Student: The target is a STAS domain-containing protein from Actinoallomurus.

Target sequence: MVKDLDVDVTDVSGPIAVLTVKGELNLYTSGGFRTAVRGAGGHGHPHLILDVSGVPFCDSSGLSALIMLHRWAGEAGGSFTLAAVPDRMARLLQMSGVDQTIPIQPTVREALERHPHRGDRTSAPQG

Starting nanobody: EVQLAESGGGLVEPGGSLRLSCAASGRILRIFLFGWGRQAPGKQRELVATISEDGNTKYVDSVKGRFTISRDNAKNTVYLQMNSLKPEDTAVYYCNAELQLTPRRWRNSWGQGTQVTVSS

Computed backbone of the complex, before any changes:
Amino acid sequence: MVKDLDVDVTDVSGPIAVLTVKGELNLYTSGGFRTAVRGAGGHGHPHLILDVSGVPFCDSSGLSALIMLHRWAGEAGGSFTLAAVPDRMARLLQMSGVDQTIPIQPTVREALERHPHRGDRTSAPQG
Amino acid sequence: EVQLAESGGGLVEPGGSLRLSCAASGRILRIFLFGWGRQAPGKQRELVATISEDGNTKYVDSVKGRFTISRDNAKNTVYLQMNSLKPEDTAVYYCNAELQLTPRRWRNSWGQGTQVTVSS
């Protein structure tokens, strides 16, 4: 039975949104996954960090979705970074060469701290 | 809490028709897309029809002209009208939905399935 895939906006820091993904990235989930990520990134948060610590499996369809999202984000003037990549997924990214194209950070914290747009603001300051 | 409940499966002769229904229940803000997948014994699941919020439909070639997907947004329900059924259409049919659950949470979810059997 194909399991559900969840995408949750778990943090927002100015123009940066952190999305937590849980479930498998495969032929059956990759279309919906792309839709969810684009939806979260299309409203004031062009810079996306994907926490994929909850993604135990990714096949070629999942890989294609990641490539397409990275290209889409860059074309929209934003960015796309993976964080907390599980070992199995990391080997797939390495074998395909995708790790040379899509930025990868060990943790969400490091992805946020090292982000070129950290500290940028997209909303009015609070007093 | 969010559930997709399929109904309308059964046994039908070749050339016959069935209408599947799937109701989405629970706390749902929005349903971007409904779809129907099917899984025959010993085969991988295939997504055979989808329908967007705006009513745009897509079908795999094997069902074009025979199956019609529709949705009732007021009832959060999707339908699959299956005409001219063939033995090759025998499968468990699963409802699929791309859901907005909260402003911050999205889910791709599947139902538990309903059996369709096309046999003499």

Tutor: Every structure and binding effect discussed here is inferred by computation, not measured.

Student: Numbering each chain sequentially, what does the binder mutation L33F do?

Tutor: The design is predicted to bind much more weakly. L33, in CDR1, has no consistent contact with the target, and with phenylalanine there the binder cannot be placed reliably. The contacts do not explain why. The starting nanobody remains our template, the best design so far.

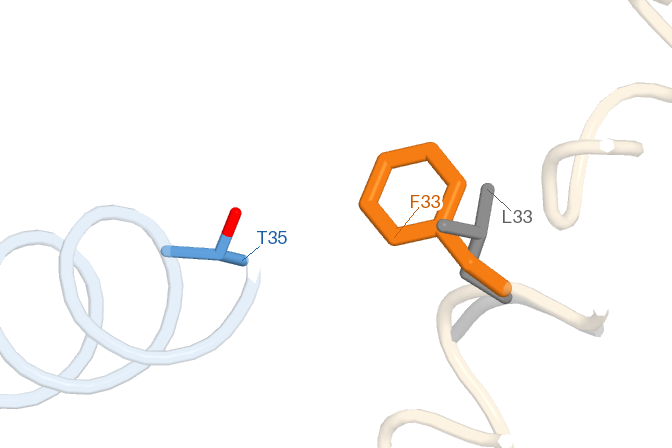
L33F near target T35, with the old side chain gray, the new one orange and target residues blue. In every panel, a dashed line is a polar contact in that particular model; a bond that most other predictions lack is treated as absent in the text.

Student: What about R104Y, in CDR3?

Tutor: Much weaker binding is predicted, so the template stays. Binder R104 rests against target V9, and their backbones are hydrogen-bonded. With tyrosine, no dependable arrangement of the complex emerges. Perhaps its ring fits poorly beside this target strand.

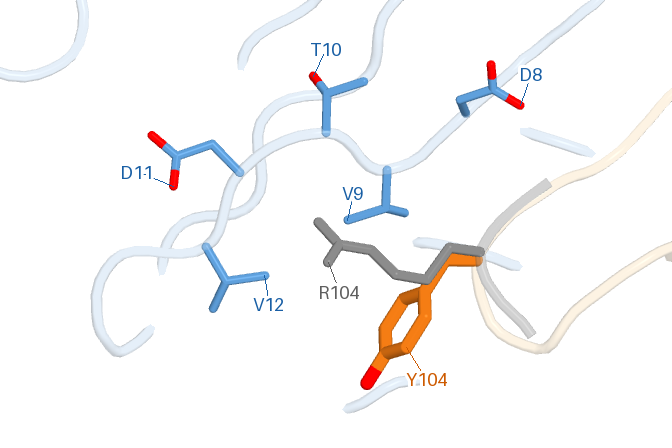
R104Y beside target residues D8 through V12.

Student: And R104V at the same position?

Tutor: This design is also predicted to bind far more weakly, and its placement is again uncertain. Valine could in principle make the same backbone bond to target V9, so the side chain seems to matter, possibly through its length or flexibility. We keep arginine.

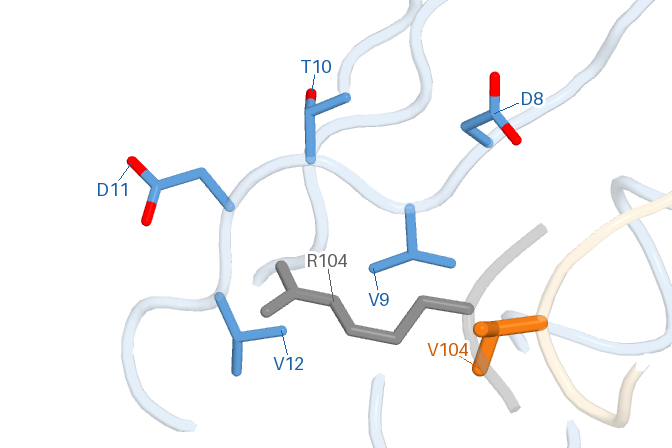
R104V beside target residues D8 through V12.

Student: What happens with F32D, in CDR1?

Tutor: It is predicted to bind much more tightly and becomes the template. Neither phenylalanine nor aspartate at binder position 32 keeps a contact with the target. Replacing a hydrophobic ring with a small charged group might affect the binder's own loops, but the interface offers no explanation.

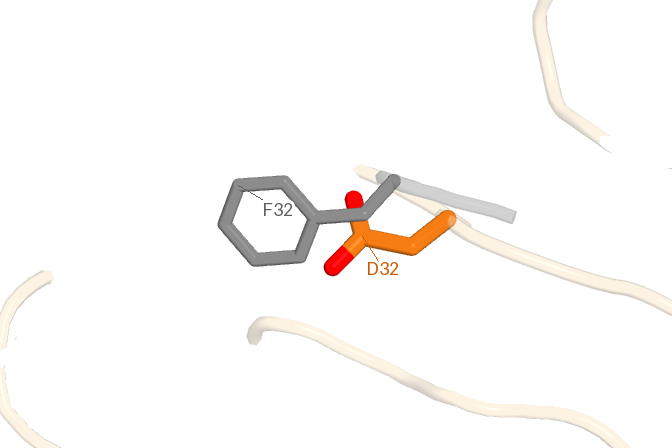
F32D, with no target residue close enough to be drawn.

Student: How do E98L and L99M fare together in CDR3?

Tutor: The pair is predicted to bind more tightly, and both mutations are carried forward. Binder E98 only grazes target G32, whereas L98 lies against G32, T35 and A36 on the target helix. That largely nonpolar patch plausibly suits leucine better than a charged glutamate. Binder position 99 has no lasting contact before or after, though the two mutations' effects cannot be separated.

Elsewhere, binder W106 trades target L5 for G39 and A40, and binder R107 gains a salt bridge to target D4. Binder R45 loses its contact with target V2 and its backbone hydrogen bond to target Y28.

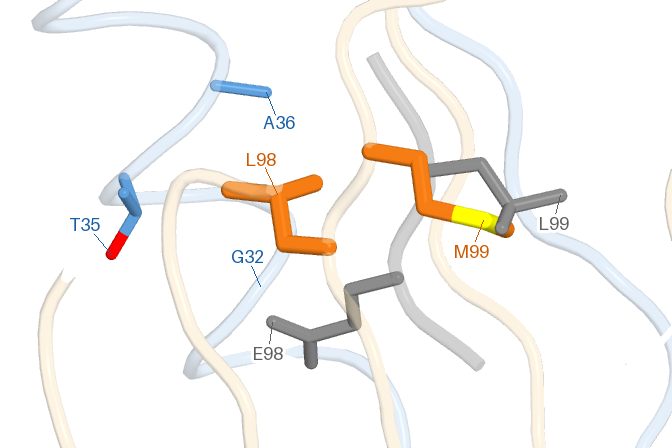
E98L and L99M with target G32, T35 and A36.

Student: What if L98F is combined with R107K?

Tutor: That design is predicted to bind much more weakly and is set aside. Binder F98 still touches target G32 and A36 but exchanges T35 for L5. In the same loop, K107 keeps the salt bridges to target D4 and D6 but loses arginine's close packing against them. Framework contacts shift too, and binder W110 loses its hydrogen bond to the backbone of target Y28. Either mutation, or both, could be responsible.

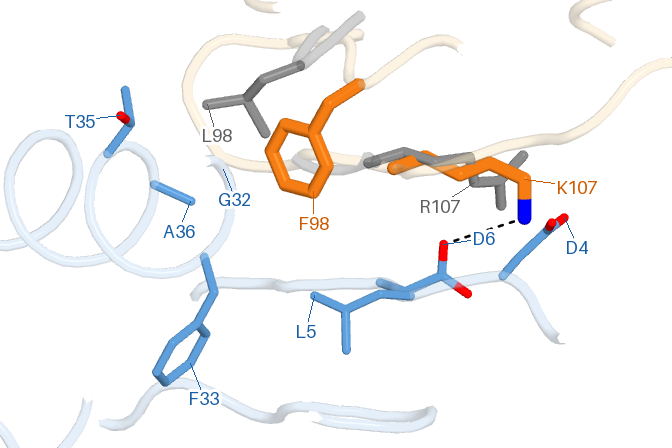
L98F and R107K with target D4 through D6, G32, T35 and A36.

Student: Does S109T change anything?

Tutor: Predicted binding is about the same, so the template keeps serine. Both residues offer a hydroxyl at this CDR3 position, and both hydrogen-bond to target D4. The salt bridge from binder R107 to target D4 disappears with no evident net cost.

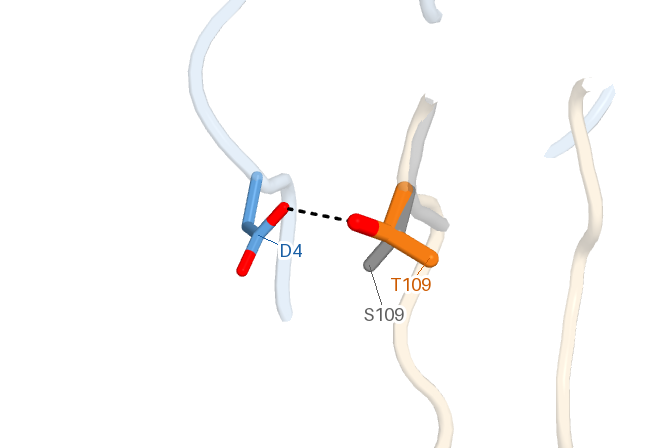
S109T next to target D4.

Student: What about W106F with R107K?

Tutor: Binding is predicted to be far weaker, and neither mutation is kept. In the template, binder W106 pairs its backbone with target V7 and sets its rings against A36, G39 and A40, while binder R107 engages target D4 and D6. The new design has no reliable placement, so we cannot tell which interactions give way.

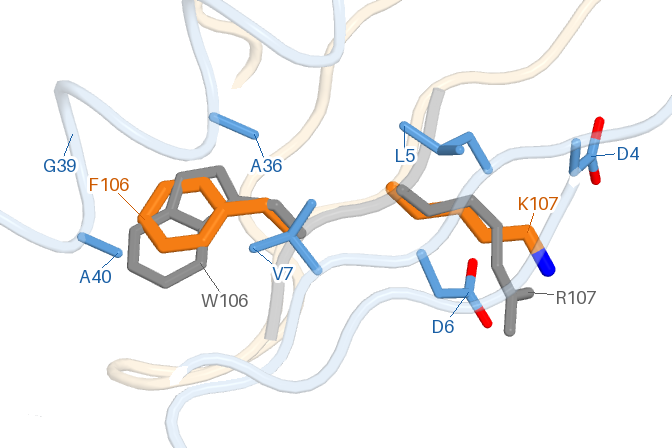
W106F and R107K with target D4 through V7, A36, G39 and A40.

Student: And R104M together with R105Y?

Tutor: It is predicted to bind about as tightly as the template, which stays in place. Binder M104 preserves both the backbone bond and the packing with target V9. Unlike tyrosine or valine, methionine is long and flexible, so shape may matter more than charge here, although those earlier designs have a different background.

Binder R105 leans on target D8, and Y105 does too, adding packing and a hydrogen bond with target D6. Meanwhile, binder R107 stops packing against that aspartate, and binder R45 regains its backbone bond to target Y28.

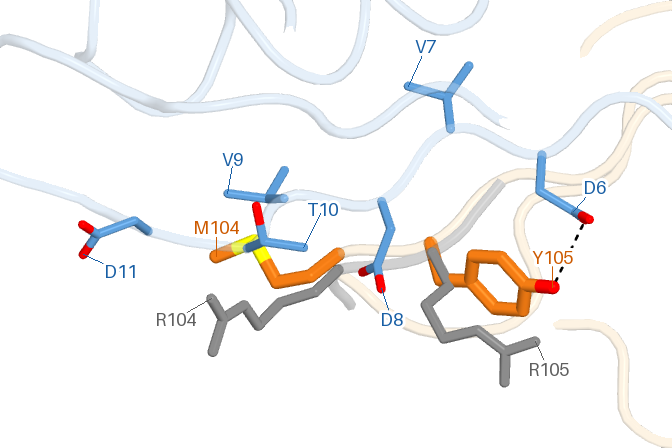
R104M and R105Y along target residues D6 through D11.

Student: What does N108F do?

Tutor: This design is predicted to bind more tightly and becomes the template. Binder N108, in CDR3, makes a backbone hydrogen bond with target L5. Phenylalanine keeps it and also reaches T29 and G32 on the target helix. Glycine has no side chain, which probably leaves room for a flat ring.

Binder Q44 and the backbone of R45 also gain hydrogen bonds to target Y28, while binder L98 and W106 lose touch with target G32 and G39, respectively.

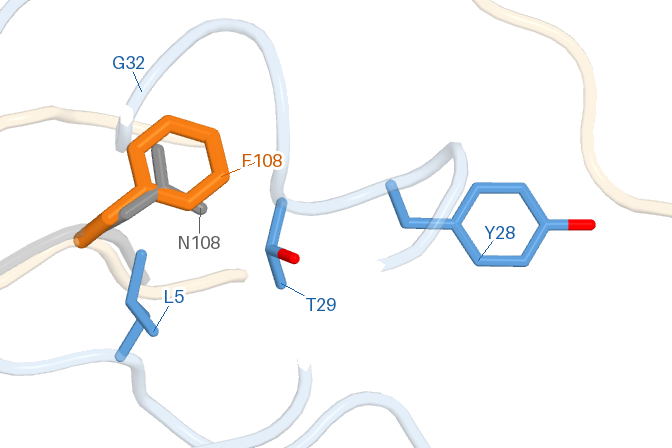
N108F with target L5, Y28, T29 and G32.

Student: How does F108M compare?

Tutor: It is predicted to bind more weakly, so phenylalanine stays. Binder M108 makes the same contacts with target L5, T29 and G32, but a flexible chain may cover that surface less well than a ring. Binder Q44 and W110 also lose their hydrogen bonds to target Y28, although binder L98 and W106 recover target G32 and G39.

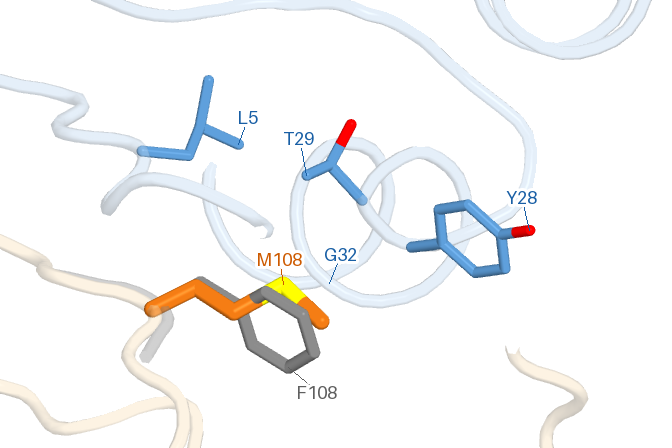
F108M with target L5, Y28, T29 and G32.

Student: What is the effect of R107I?

Tutor: Weaker binding is predicted, and the template is unchanged. Binder R107 lies against target D4 and forms a salt bridge with D6. Isoleucine touches target K3 and D6 but has no charge to offer this acidic strand. Despite some new packing elsewhere, binder R105 loses a salt bridge to target D8, and binder S109 and Q44 lose hydrogen bonds to target D4 and Y28.

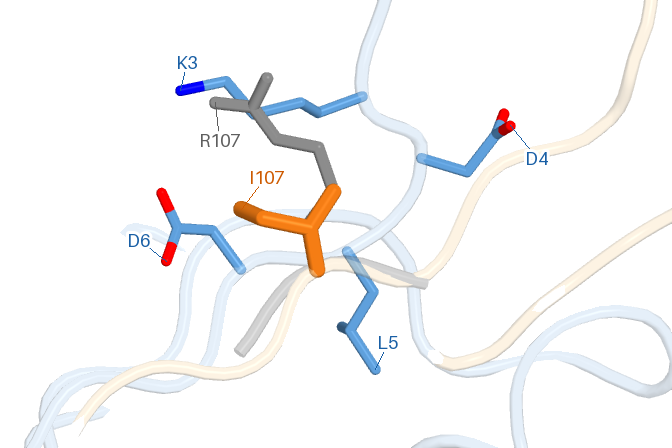
R107I beside target residues K3 through D6.

Student: Suppose W106Y is paired with R107K?

Tutor: The design is predicted to bind much more weakly and is dropped. Binder Y106 keeps the backbone bond to target V7 and the contacts with A36 and A40, and binder K107 forms salt bridges with target D4 and D6. Binder R105 loses its salt bridge to target D8, but the contacts otherwise say little about so large a change. R107K never appears alone, so its share is unknown.

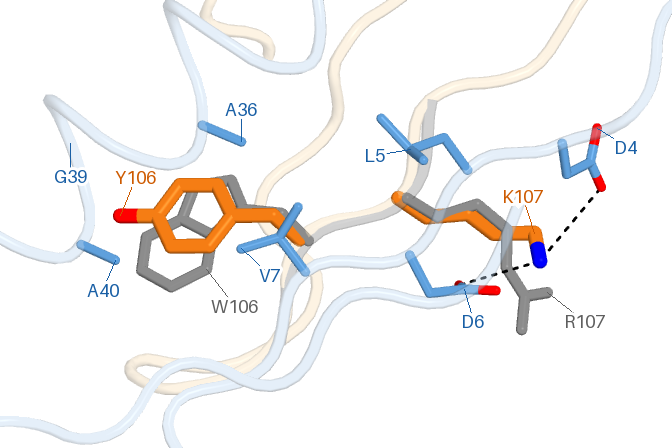
W106Y and R107K with target D4 through V7, A36, G39 and A40.

Student: And R107N?

Tutor: Far weaker binding is predicted, so arginine remains. Binder N107 hydrogen-bonds to target D6 in place of the salt bridge and no longer rests on D4. Binder Q44 and W110 also lose contacts with target Y28 and V2, respectively. As with isoleucine, the loss of charge and reach is a plausible cause.

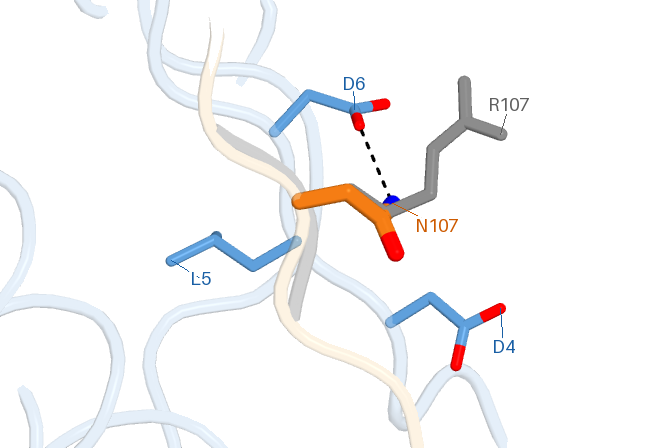
R107N beside target D4, L5 and D6.

Student: What does R105Y do by itself?

Tutor: It is predicted to bind much more weakly and is not kept. Binder Y105 again touches target D6 and D8 and hydrogen-bonds to D6, but here it replaces an arginine that forms a salt bridge with target D8. The earlier template lacks that bridge, which may be why R104M with R105Y makes little difference there. The designs also differ at binder positions 104 and 108, so this is only an inference.

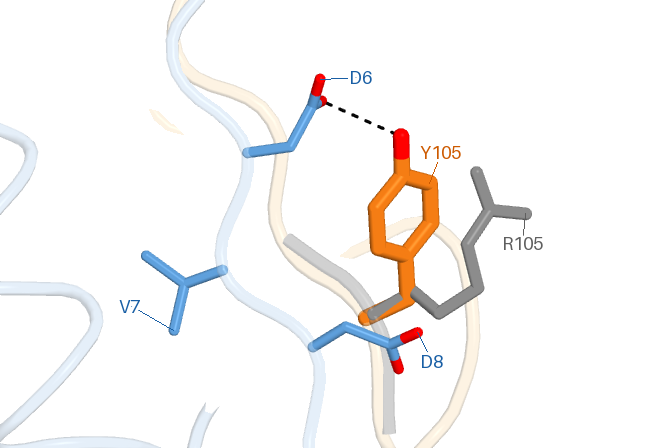
R105Y beside target D6, V7 and D8.

Student: Which design is best overall?

Tutor: The one carrying F32D, E98L, L99M and N108F. It is predicted to bind much more tightly than the starting nanobody, and its interface is modelled with confidence.

Its sequence is: EVQLAESGGGLVEPGGSLRLSCAASGRILRIDLFGWGRQAPGKQRELVATISEDGNTKYVDSVKGRFTISRDNAKNTVYLQMNSLKPEDTAVYYCNALMQLTPRRWRFSWGQGTQVTVSS

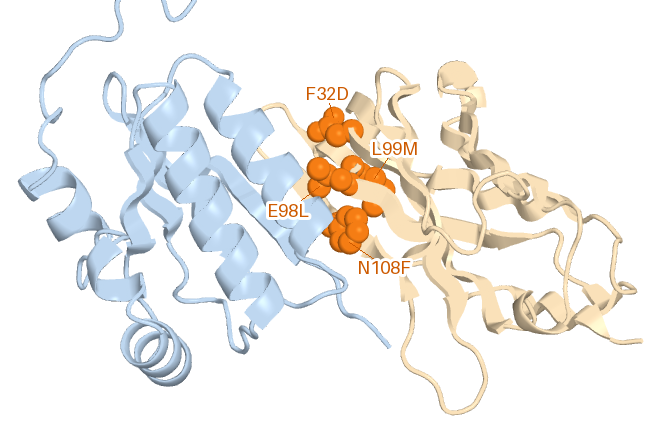
The whole final complex, with the target pale blue, the binder pale orange and the side chains that differ from the start as orange spheres.

Student: So what does this target want from a binder?

Tutor: The predictions favor a CDR3 that runs alongside the target's strand, with the backbones of binder positions 104, 106 and 108 bonded to target V9, V7 and L5. Between them, they favor arginines at 105 and 107, facing target D8, D6 and D4. Position 109 accepts serine or threonine for its bond to target D4, and 104 seems to prefer a long, flexible side chain.

Against the target helix, the predictions favor hydrophobic binder residues: W106, F108 and L98, the last introduced together with M99. The binder's framework residues Q44, R45 and W110 hold target Y28. Away from the contacts, binder D32 is strongly preferred to phenylalanine.

They argue against phenylalanine at binder position 33, tyrosine or valine at 104, R105Y alone, isoleucine or asparagine at 107, and methionine in place of F108. They also disfavor R107K combined with L98F or with a smaller ring at 106.